# Editing an antibody Fv against a Rotaria TLDc domain

The target is a TLDc domain-containing protein from Rotaria.

Target sequence: MLINRSFRTSKKWSLIYKATEHDFSSDDFHRLCDNHGAILTLIETRRRLHRRKHDSIFGGYTTVPWSSQHRFHHDPQAFLFQLSQDDIIRFHLRSNDQIAVSHYPETGPVFGLNDIYICDRSNQCKLSHSKFPYSYEDLEENGKGRKTFSKSNHFFVHEIEVYTAIA

Starting Fv, numbered sequentially along each chain: VH: QVQLQESGPGLVKPSETLSLTCTVSGGSIDVGIWSWVRQPPGKGLEWIGYIIFHFQKNYNPSLKSRLTISVDMSKSQFSLTLSSATAADTAVYYCARFNLFRRDYEEDYWGQGTLVTVSS VL: DIVMTQSPLSLPVTPGEPASISCRSSQSLLDIDGINYLAWYLQKPGQSPQLLIYLNSNRASGVPDRFSGSGSGTDFTLKISRVEAEDVGVYYCMQYGQGPFTFGQGTRLEIK

Folding the sequences together gives this model.
């Protein structure tokens, strides 16, 4: 799988949600993703050039299952990532005491305290945004600060894929 | 050094809209968990709701149908409106910046509180 | 809604003696991340609430080490190892693991 090559791991992953197949609504995201084990979430944004490859693929990993409760969770094993050409850039929590994920019943996946925030119907609504770096850090400046995941403060989403690890 | 100060009318007539503003100084309002809490006279504390980064709102369900929390980033203020006020809404209203979810605790900041009386 | 029940509601204490305040939740506050999302506040007369304990057992900045929080699940305790005159006020527990966030009724600590 592209995930295994990108992370240099042999973990087996099961796709549980793909927004272009299951709808971009937060209701469908939660129906399919809530209460599953360790979670890998990939987000793809579209460039304005019609026939070009998509601008970026980014996301996060957490051991905390998604939920429909209004909650915040710690997770020392969580990280964010960006795929750049054939490379992966990881962004770790500033400390183990940071909020790793935020759960809102009205949204898609949210990492940190809005380091990555995916709104409801994110393909139709430009309310997705990134406050990165906030809970997660960009120590080596491998990202572009607040422009790491999108050139604008708010963005449309082209695809969301959520995977759970298979034991 | 973040400081919060509530302002607004101290007296509201029944059925009118209760409206309060919290002015934030010494920090950015763009970032944080900005909350309202109230305390009826002689009673305990009641959480009203919060707004995160001027986008995500979480309201007490008992108030949700009458409640709006919003942010004015240009004035460094966040606001509370509660429509159709009744005598049960008489309380001291506090604004606060919560930071309770992180193990590397940063300070909570609370305003001094302002009494709002709902009376004819 | 998670109901928080404090006991006692009134706590007269002789200065220098220990005090203990109990807080019980109607549902477990232990989250899947292994953390109990419980806080303790002190409201001194005429003042805003001030945070004493967060995440069940962590003291807020500037809070003396005579204050400690413990417990898990549905049963939580705030202990004051030696009560000082400055500790007078109303103590509230609050759960913030699940909305709506809810407070206990308060425990009024008074010097006897």
């Amino acid at each position: 799988m592209l995930i295994n090559r990108s992370f240099r791991t042999s973990k087996k992953w099961s796709l549980i949600y793909k927004a272009t197949e299951h709808d971009f609504s937060s209701d469908d995201f939660h129906r399919l993703c809530d209460n599953h084990g360790a979670i890998l979430t990939l987000i793809e944004t579209r460039r304005r050039l019609h026939r070009r490859k998509h601008d970026s693929i980014f996301g996060g990993y957490t051991t905390v299952p998604w939920s429909s409760q209004h909650r915040f969770h710690h997770d020392p094993q969580a990280f964010l990532f960006q795929l750049s050409q054939d490379d992966i850039i990881r962004f770790h929590l500033r400390s183990n005491d940071q909020i790793a994920v935020s759960h809102y019943p009205e949204t898609g996946p949210v990492f940190g305290l809005n380091d990555i925030y995916i709104c409801d119907r994110s393909n139709q609504c430009k309310l997705s945004h990134s406050k990165f770096p906030y809970s997660y850090e960009d120590l080596e400046e491998n990202g572009k600060g607040r422009k790491t995941f999108s050139k604008s403060n708010h963005f449309f989403v082209h695809e969301i894929e959520v995977y759970t690890a298979i034991a | 050094q973040v400081q919060l100060q509530e302002s607004g009318p101290g007296l509201v007539k029944p059925s009118e809209t209760l409206s309060l503003t919290c002015t934030v100084s010494g920090g950015s309002i763009d970032v944080g968990i900005w909350s309202w809490v109230r305390q009826p006279p002689g009673k305990g504390l009641e959480w009203i709701g919060y707004i995160i980064f001027h986008f995500q709102k979480n309201y007490n369900p008992s108030l949700k149908s009458r409640l709006t929390i919003s942010v004015d980033m240009s004035k460094s203020q966040f606001s509370l409106t509660l429509s159709s006020a009744t005598a049960a809404d008489t309380a001291v209203y506090y604004c606060a910046r919560f930071n309770l979810f992180r193990r590397d605790y940063e300070e909570d900041y609370w305003g001094q509180g302002t009494l709002v009386t709902v009376s004819s | 809604d998670i109901v928080m029940t404090q006991s006692p509601l009134s706590l007269p204490v002789t200065p220098g003696e220990p005090a203990s305040i109990s807080c019980r939740s109607s549902q477990s506050l232990l989250d899947i991340d292994g953390i109990n999302y419980l806080a303790w506040y002190l409201q001194k007369p005429g003042q805003s609430p001030q945070l004493l304990i967060y995440l069940n057992s962590n003291r807020a900045s500037g809070v003396p080490d005579r204050f400690s929080g413990s417990g898990s699940g549905t049963d939580f305790t705030l202990k004051i190892s030696r009560v000082e005159a400055e500790d007078v006020g109303v103590y509230y527990c609050m759960q913030y693991g699940q909305g709506p966030f809810t407070f206990g009724q308060g425990t009024r600590l008074e010097i006897k």

All structures and outcomes here are computed predictions, and none has been measured.

## Light CDR2 and heavy CDR2

Round 1 tries light L55G, which ranks lower than the starting design. The leucine rests against target H74, and glycine has no side chain to take its place. Heavy F101 also loses its backbone hydrogen bond to that histidine, so the cost probably comes from a looser fit around it.

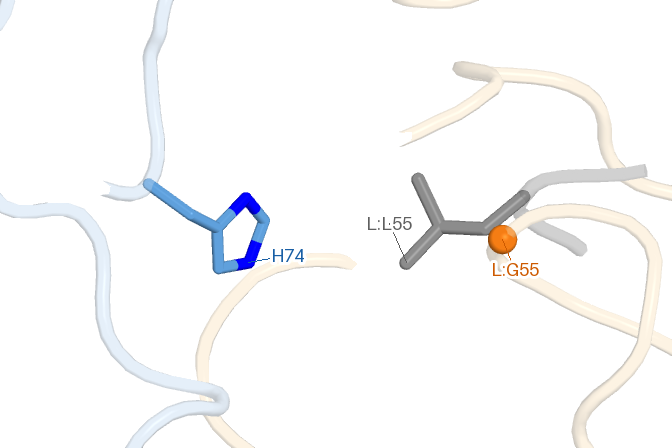
Light L55G beside target H74, with the old side chain in gray, the new residue in orange and the target in blue. Each close-up shows one of several predicted models, with close polar atoms joined by dashes; only those that persist from model to model count as bonds in the text.

Round 2 makes heavy H54E, and the calculation favors it. The histidine only grazes target K131, and the glutamate finds no steady partner in this model. A negative charge near the lysine may help, though no salt bridge appears. This design becomes the current lead.

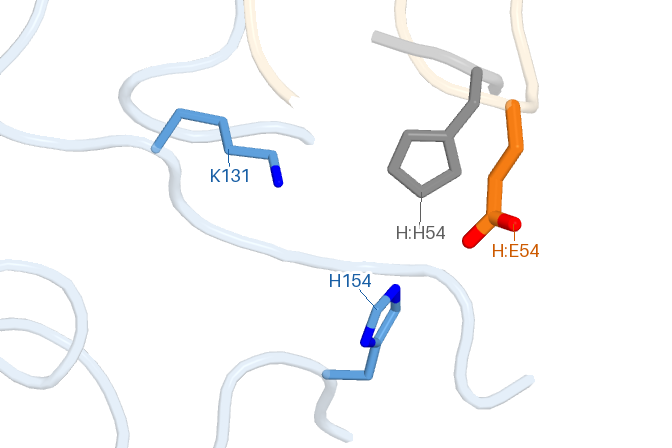
Heavy H54E with target K131 and H154.

## Light CDR3 and heavy CDR1

In round 3, light F101Y is predicted to improve binding and is kept. The phenylalanine has no lasting contact, whereas the tyrosine just reaches target F72. Heavy Y50 regains contact with that ring, lost in round 2, and heavy Q56 moves a hydrogen bond from target Y117 to N114. The benefit may therefore be indirect.

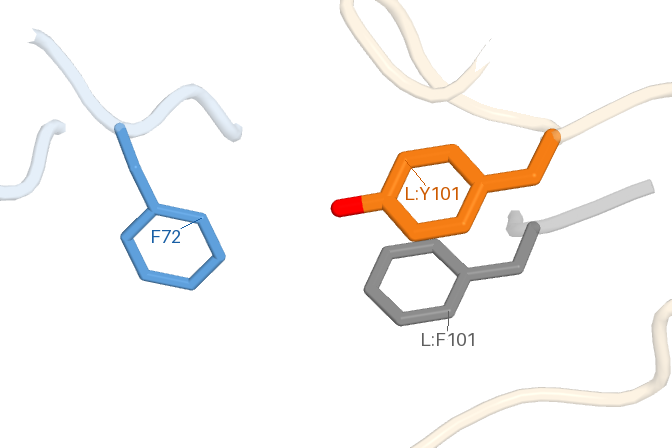
Light F101Y with target F72.

Heavy V31I, in round 4, ranks higher. Valine already lies against target L113, K131 and Y134. Isoleucine keeps these contacts and adds target N114, suggesting that its extra carbon fills spare room. The current lead now carries heavy V31I/H54E and light F101Y.

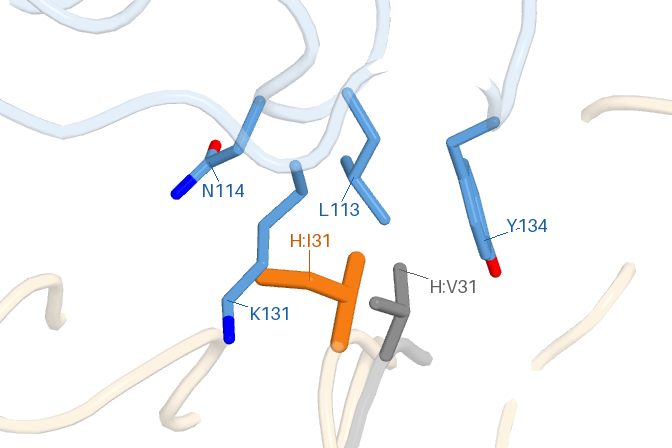
Heavy V31I among target L113, N114, K131 and Y134.

## Along heavy CDR2

Round 5 brings heavy F55V, which is predicted to destabilize the complex. The phenylalanine leans on target L127, while valine sits against target Y117 instead. Heavy Q56 changes partners, and heavy E54 loses the hydrogen bond it makes to target H154 in the current lead. The large ring seems to help position its neighbors.

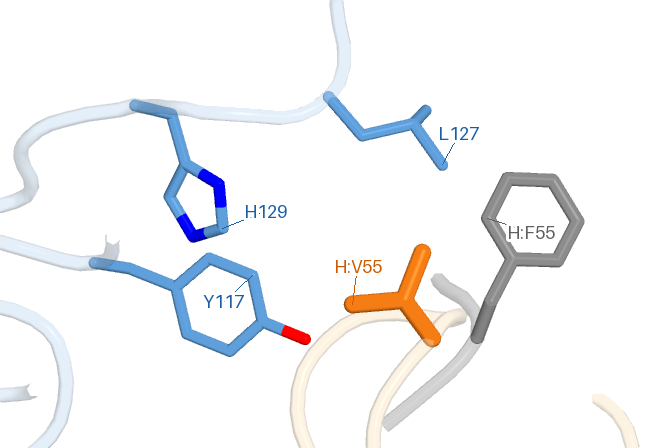
Heavy F55V with target Y117, L127 and H129.

With heavy N58V in round 6, the design ranks worse. Both side chains touch target H70, so the local contact does not explain the result. Farther away, the salt bridge from heavy D30 to target K131 disappears and heavy Y50 leaves target F72, which may reflect a shift in how the Fv sits.

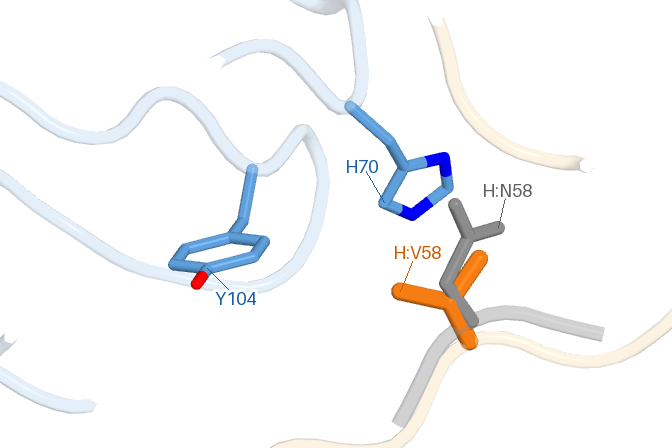
Heavy N58V with target H70 and Y104.

Round 7 tests heavy Q56G, and it ranks far lower. Glutamine hydrogen-bonds to target Y104 and N114 while lying against target Y104 and Y117. Glycine hardly reaches either tyrosine. Heavy F55 picks up new contacts, but these apparently cannot replace a side chain that supplies both packing and a polar tip.

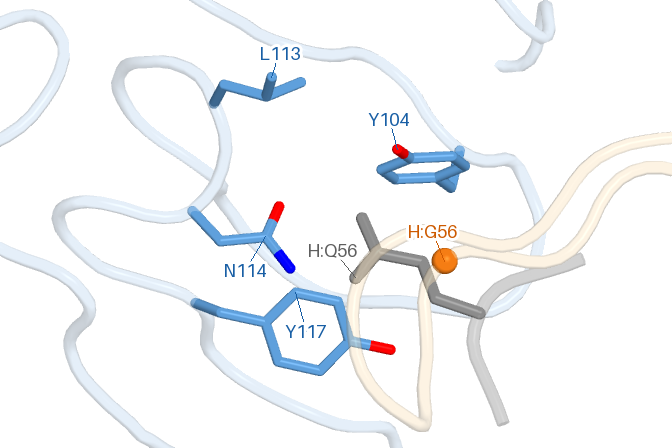
Heavy Q56G with target Y104, L113, N114 and Y117.

## The heavy chain around target H70 and F72

In round 8, heavy I33K is strongly disfavored by the calculation. The CDR1 isoleucine makes a nonpolar contact with target F72. The lysine variant cannot be placed reliably on the target, so its contacts are unknown. A plausible cause is the cost of burying a charge against a hydrophobic surface.

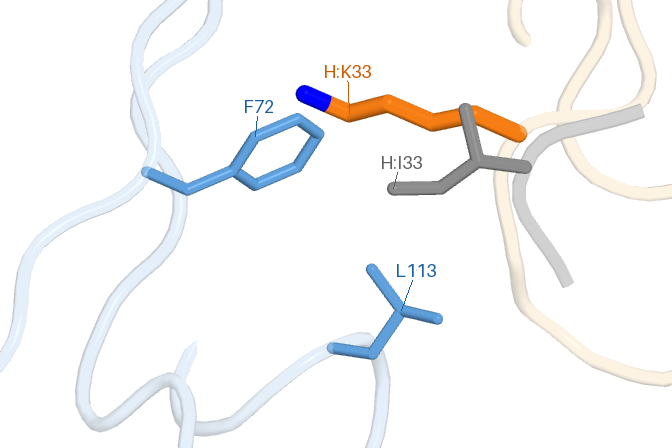
Heavy I33K, laid onto the current lead's pose, with target F72 and L113.

Heavy Y50H, the edit in round 9, is predicted to impair binding. Tyrosine packs against target F72, and the smaller histidine trades that for a hydrogen bond to target H70. Heavy D30 and I31 lose contacts too. The new polar bond appears to be a poor exchange for covering the aromatic ring.

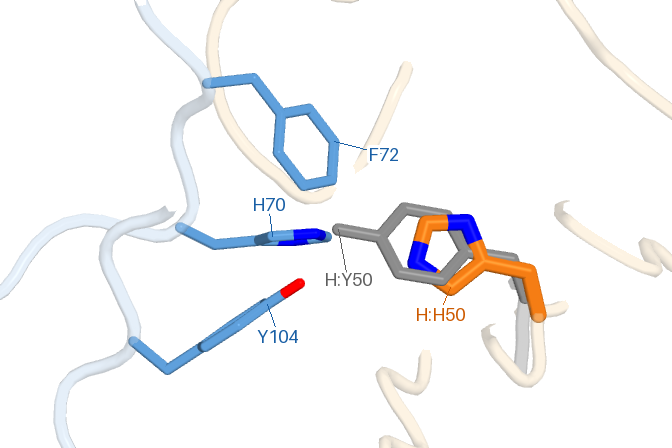
Heavy Y50H with target H70, F72 and Y104.

Round 10 introduces heavy K57L, which ranks much worse. This CDR2 lysine only brushes target H70 and E106, and leucine keeps just the slight contact with the histidine. Such small differences do not explain so large a drop. Lost long-range attraction to target E106 is one possibility.

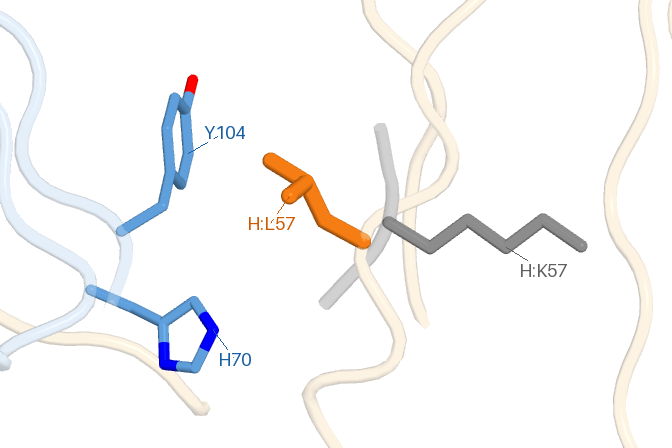
Heavy K57L with target H70 and Y104.

## Heavy CDR1 and the light chain loops

For round 11 the edit is heavy D30H, and it is predicted to destabilize the complex greatly. Aspartate forms a salt bridge with target K131, while the mostly neutral histidine holds no steady contact. Next door, heavy I31 comes away from target L113, N114 and K131, so the charge pair probably anchors this stretch of loop.

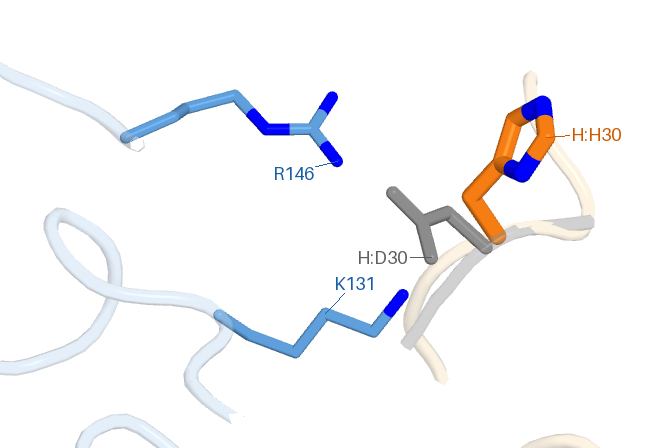
Heavy D30H with target K131 and R146.

Light D31Y ranks lower in round 12. The CDR1 aspartate makes a salt bridge with target R71 and a hydrogen bond to target H73. Tyrosine merely lies against the arginine, which also loses its hydrogen bond to the backbone of light G97. Light D33 takes over bonding to target H73, but that seems not to make up for the missing charge pair.

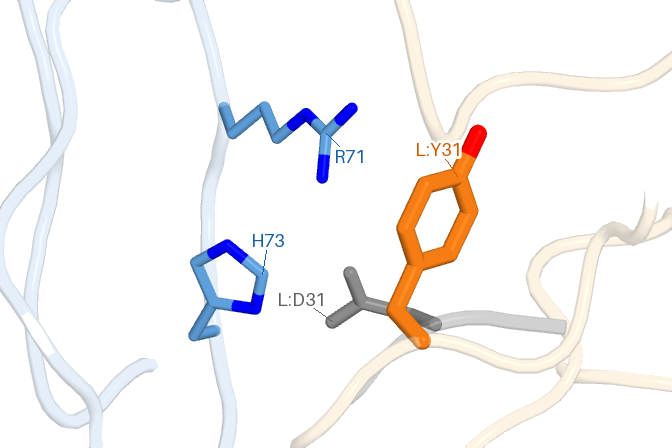
Light D31Y with target R71 and H73.

Round 13 tries light L55E, which the calculation disfavors. In the current lead the leucine only skims target H74, as does the glutamate, but light D33 loses its hydrogen bond to that histidine's backbone. Since both glycine and glutamate fare worse here, leucine may help organize the surroundings of target H74.

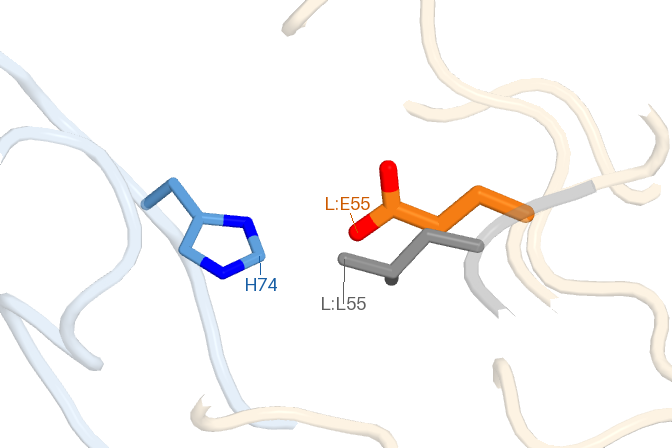
Light L55E with target H74.

In round 14, heavy G32V ranks far worse. Glycine makes glancing contact with target L113, and valine adds only a faint touch on target Y134. Meanwhile heavy D30 loses its salt bridge, and heavy I31 parts from target N114 and K131. The branched side chain probably distorts a loop that relies on glycine's small size or backbone freedom.

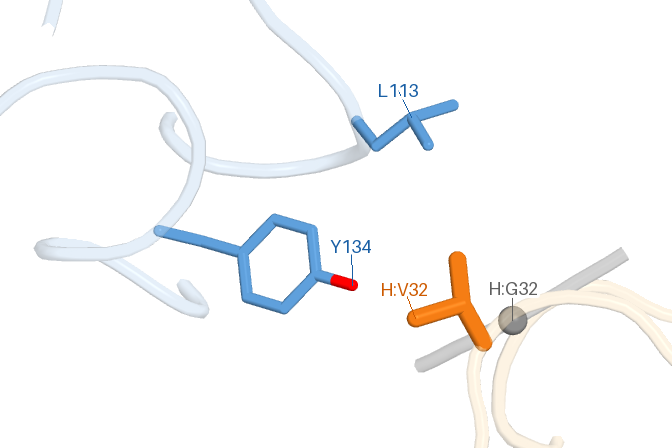
Heavy G32V with target L113 and Y134.

## Against the target strand at R71 and F72

Heavy I52V, in round 15, is predicted to impair binding. This CDR2 isoleucine spans target F72, Y104 and L113, whereas valine retains only the leucine contact. Heavy D30 and I31 also lose contacts. One carbon less seems to leave the side chain too short to reach the aromatic rings.

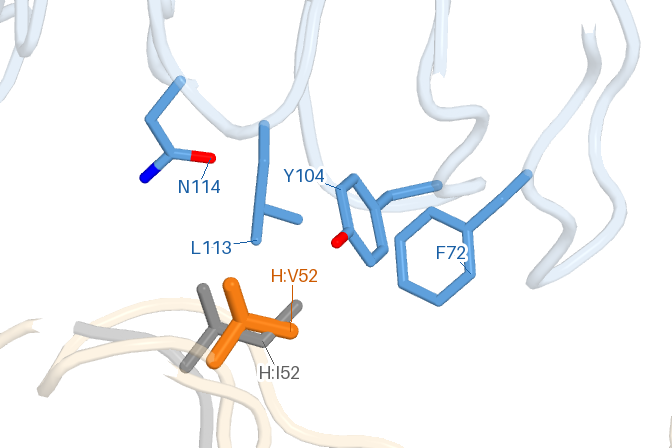
Heavy I52V with target F72, Y104, L113 and N114.

Round 16 makes light G97L, and the design ranks much lower. The backbone of this CDR3 glycine hydrogen-bonds to target R71. Leucine replaces that bond with packing, and a new hydrogen bond from light Q98 to the arginine does not rescue the design. The added bulk likely prevents the close backbone approach.

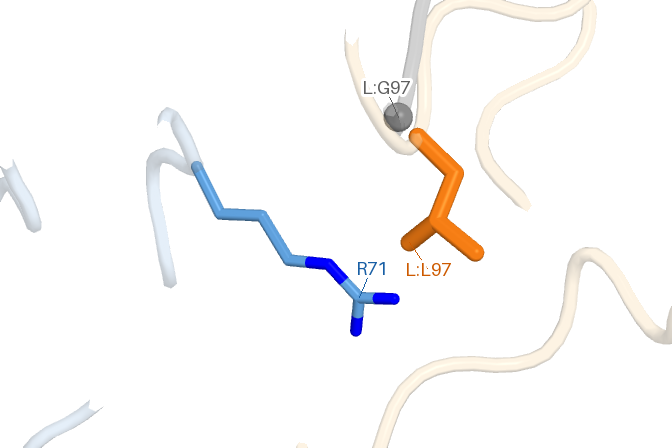
Light G97L with target R71.

## The whole interface

The best design is the one from round 4, combining heavy V31I/H54E with light F101Y. It ranks far higher than the start, and its interface is predicted with confidence.

Final sequence: VH: QVQLQESGPGLVKPSETLSLTCTVSGGSIDIGIWSWVRQPPGKGLEWIGYIIFEFQKNYNPSLKSRLTISVDMSKSQFSLTLSSATAADTAVYYCARFNLFRRDYEEDYWGQGTLVTVSS VL: DIVMTQSPLSLPVTPGEPASISCRSSQSLLDIDGINYLAWYLQKPGQSPQLLIYLNSNRASGVPDRFSGSGSGTDFTLKISRVEAEDVGVYYCMQYGQGPYTFGQGTRLEIK

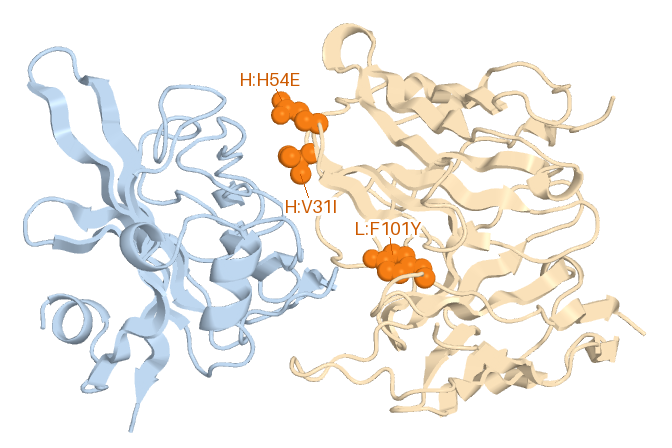
The final complex, with the target in pale blue, the binder in pale orange and side chains that differ from the start as orange spheres.

The predictions favor a close, largely nonpolar cover over target F72, Y104 and L113, supplied by heavy I33, Y50 and I52. Isoleucine at heavy 31 continues it toward target Y134, and tyrosine is preferred to phenylalanine at light 101. Alongside, heavy 55 does better with a large ring, and heavy 56 with a side chain that can both pack and hydrogen-bond.

Around this patch, the calculation favors acids facing the target's basic residues: heavy D30 paired with target K131, heavy E54 nearby, and light D31 paired with target R71. It also prefers keeping heavy K57, heavy N58 and light L55, for less evident reasons. Heavy CDR3 contributes contacts to target F72, H74 and D97 through I99, but its preferences remain untested.

The changes to avoid, by these predictions, are putting charge into the nonpolar patch, shortening the side chains that cover it, removing either of those aspartate salt bridges, and adding bulk at heavy G32 or light G97.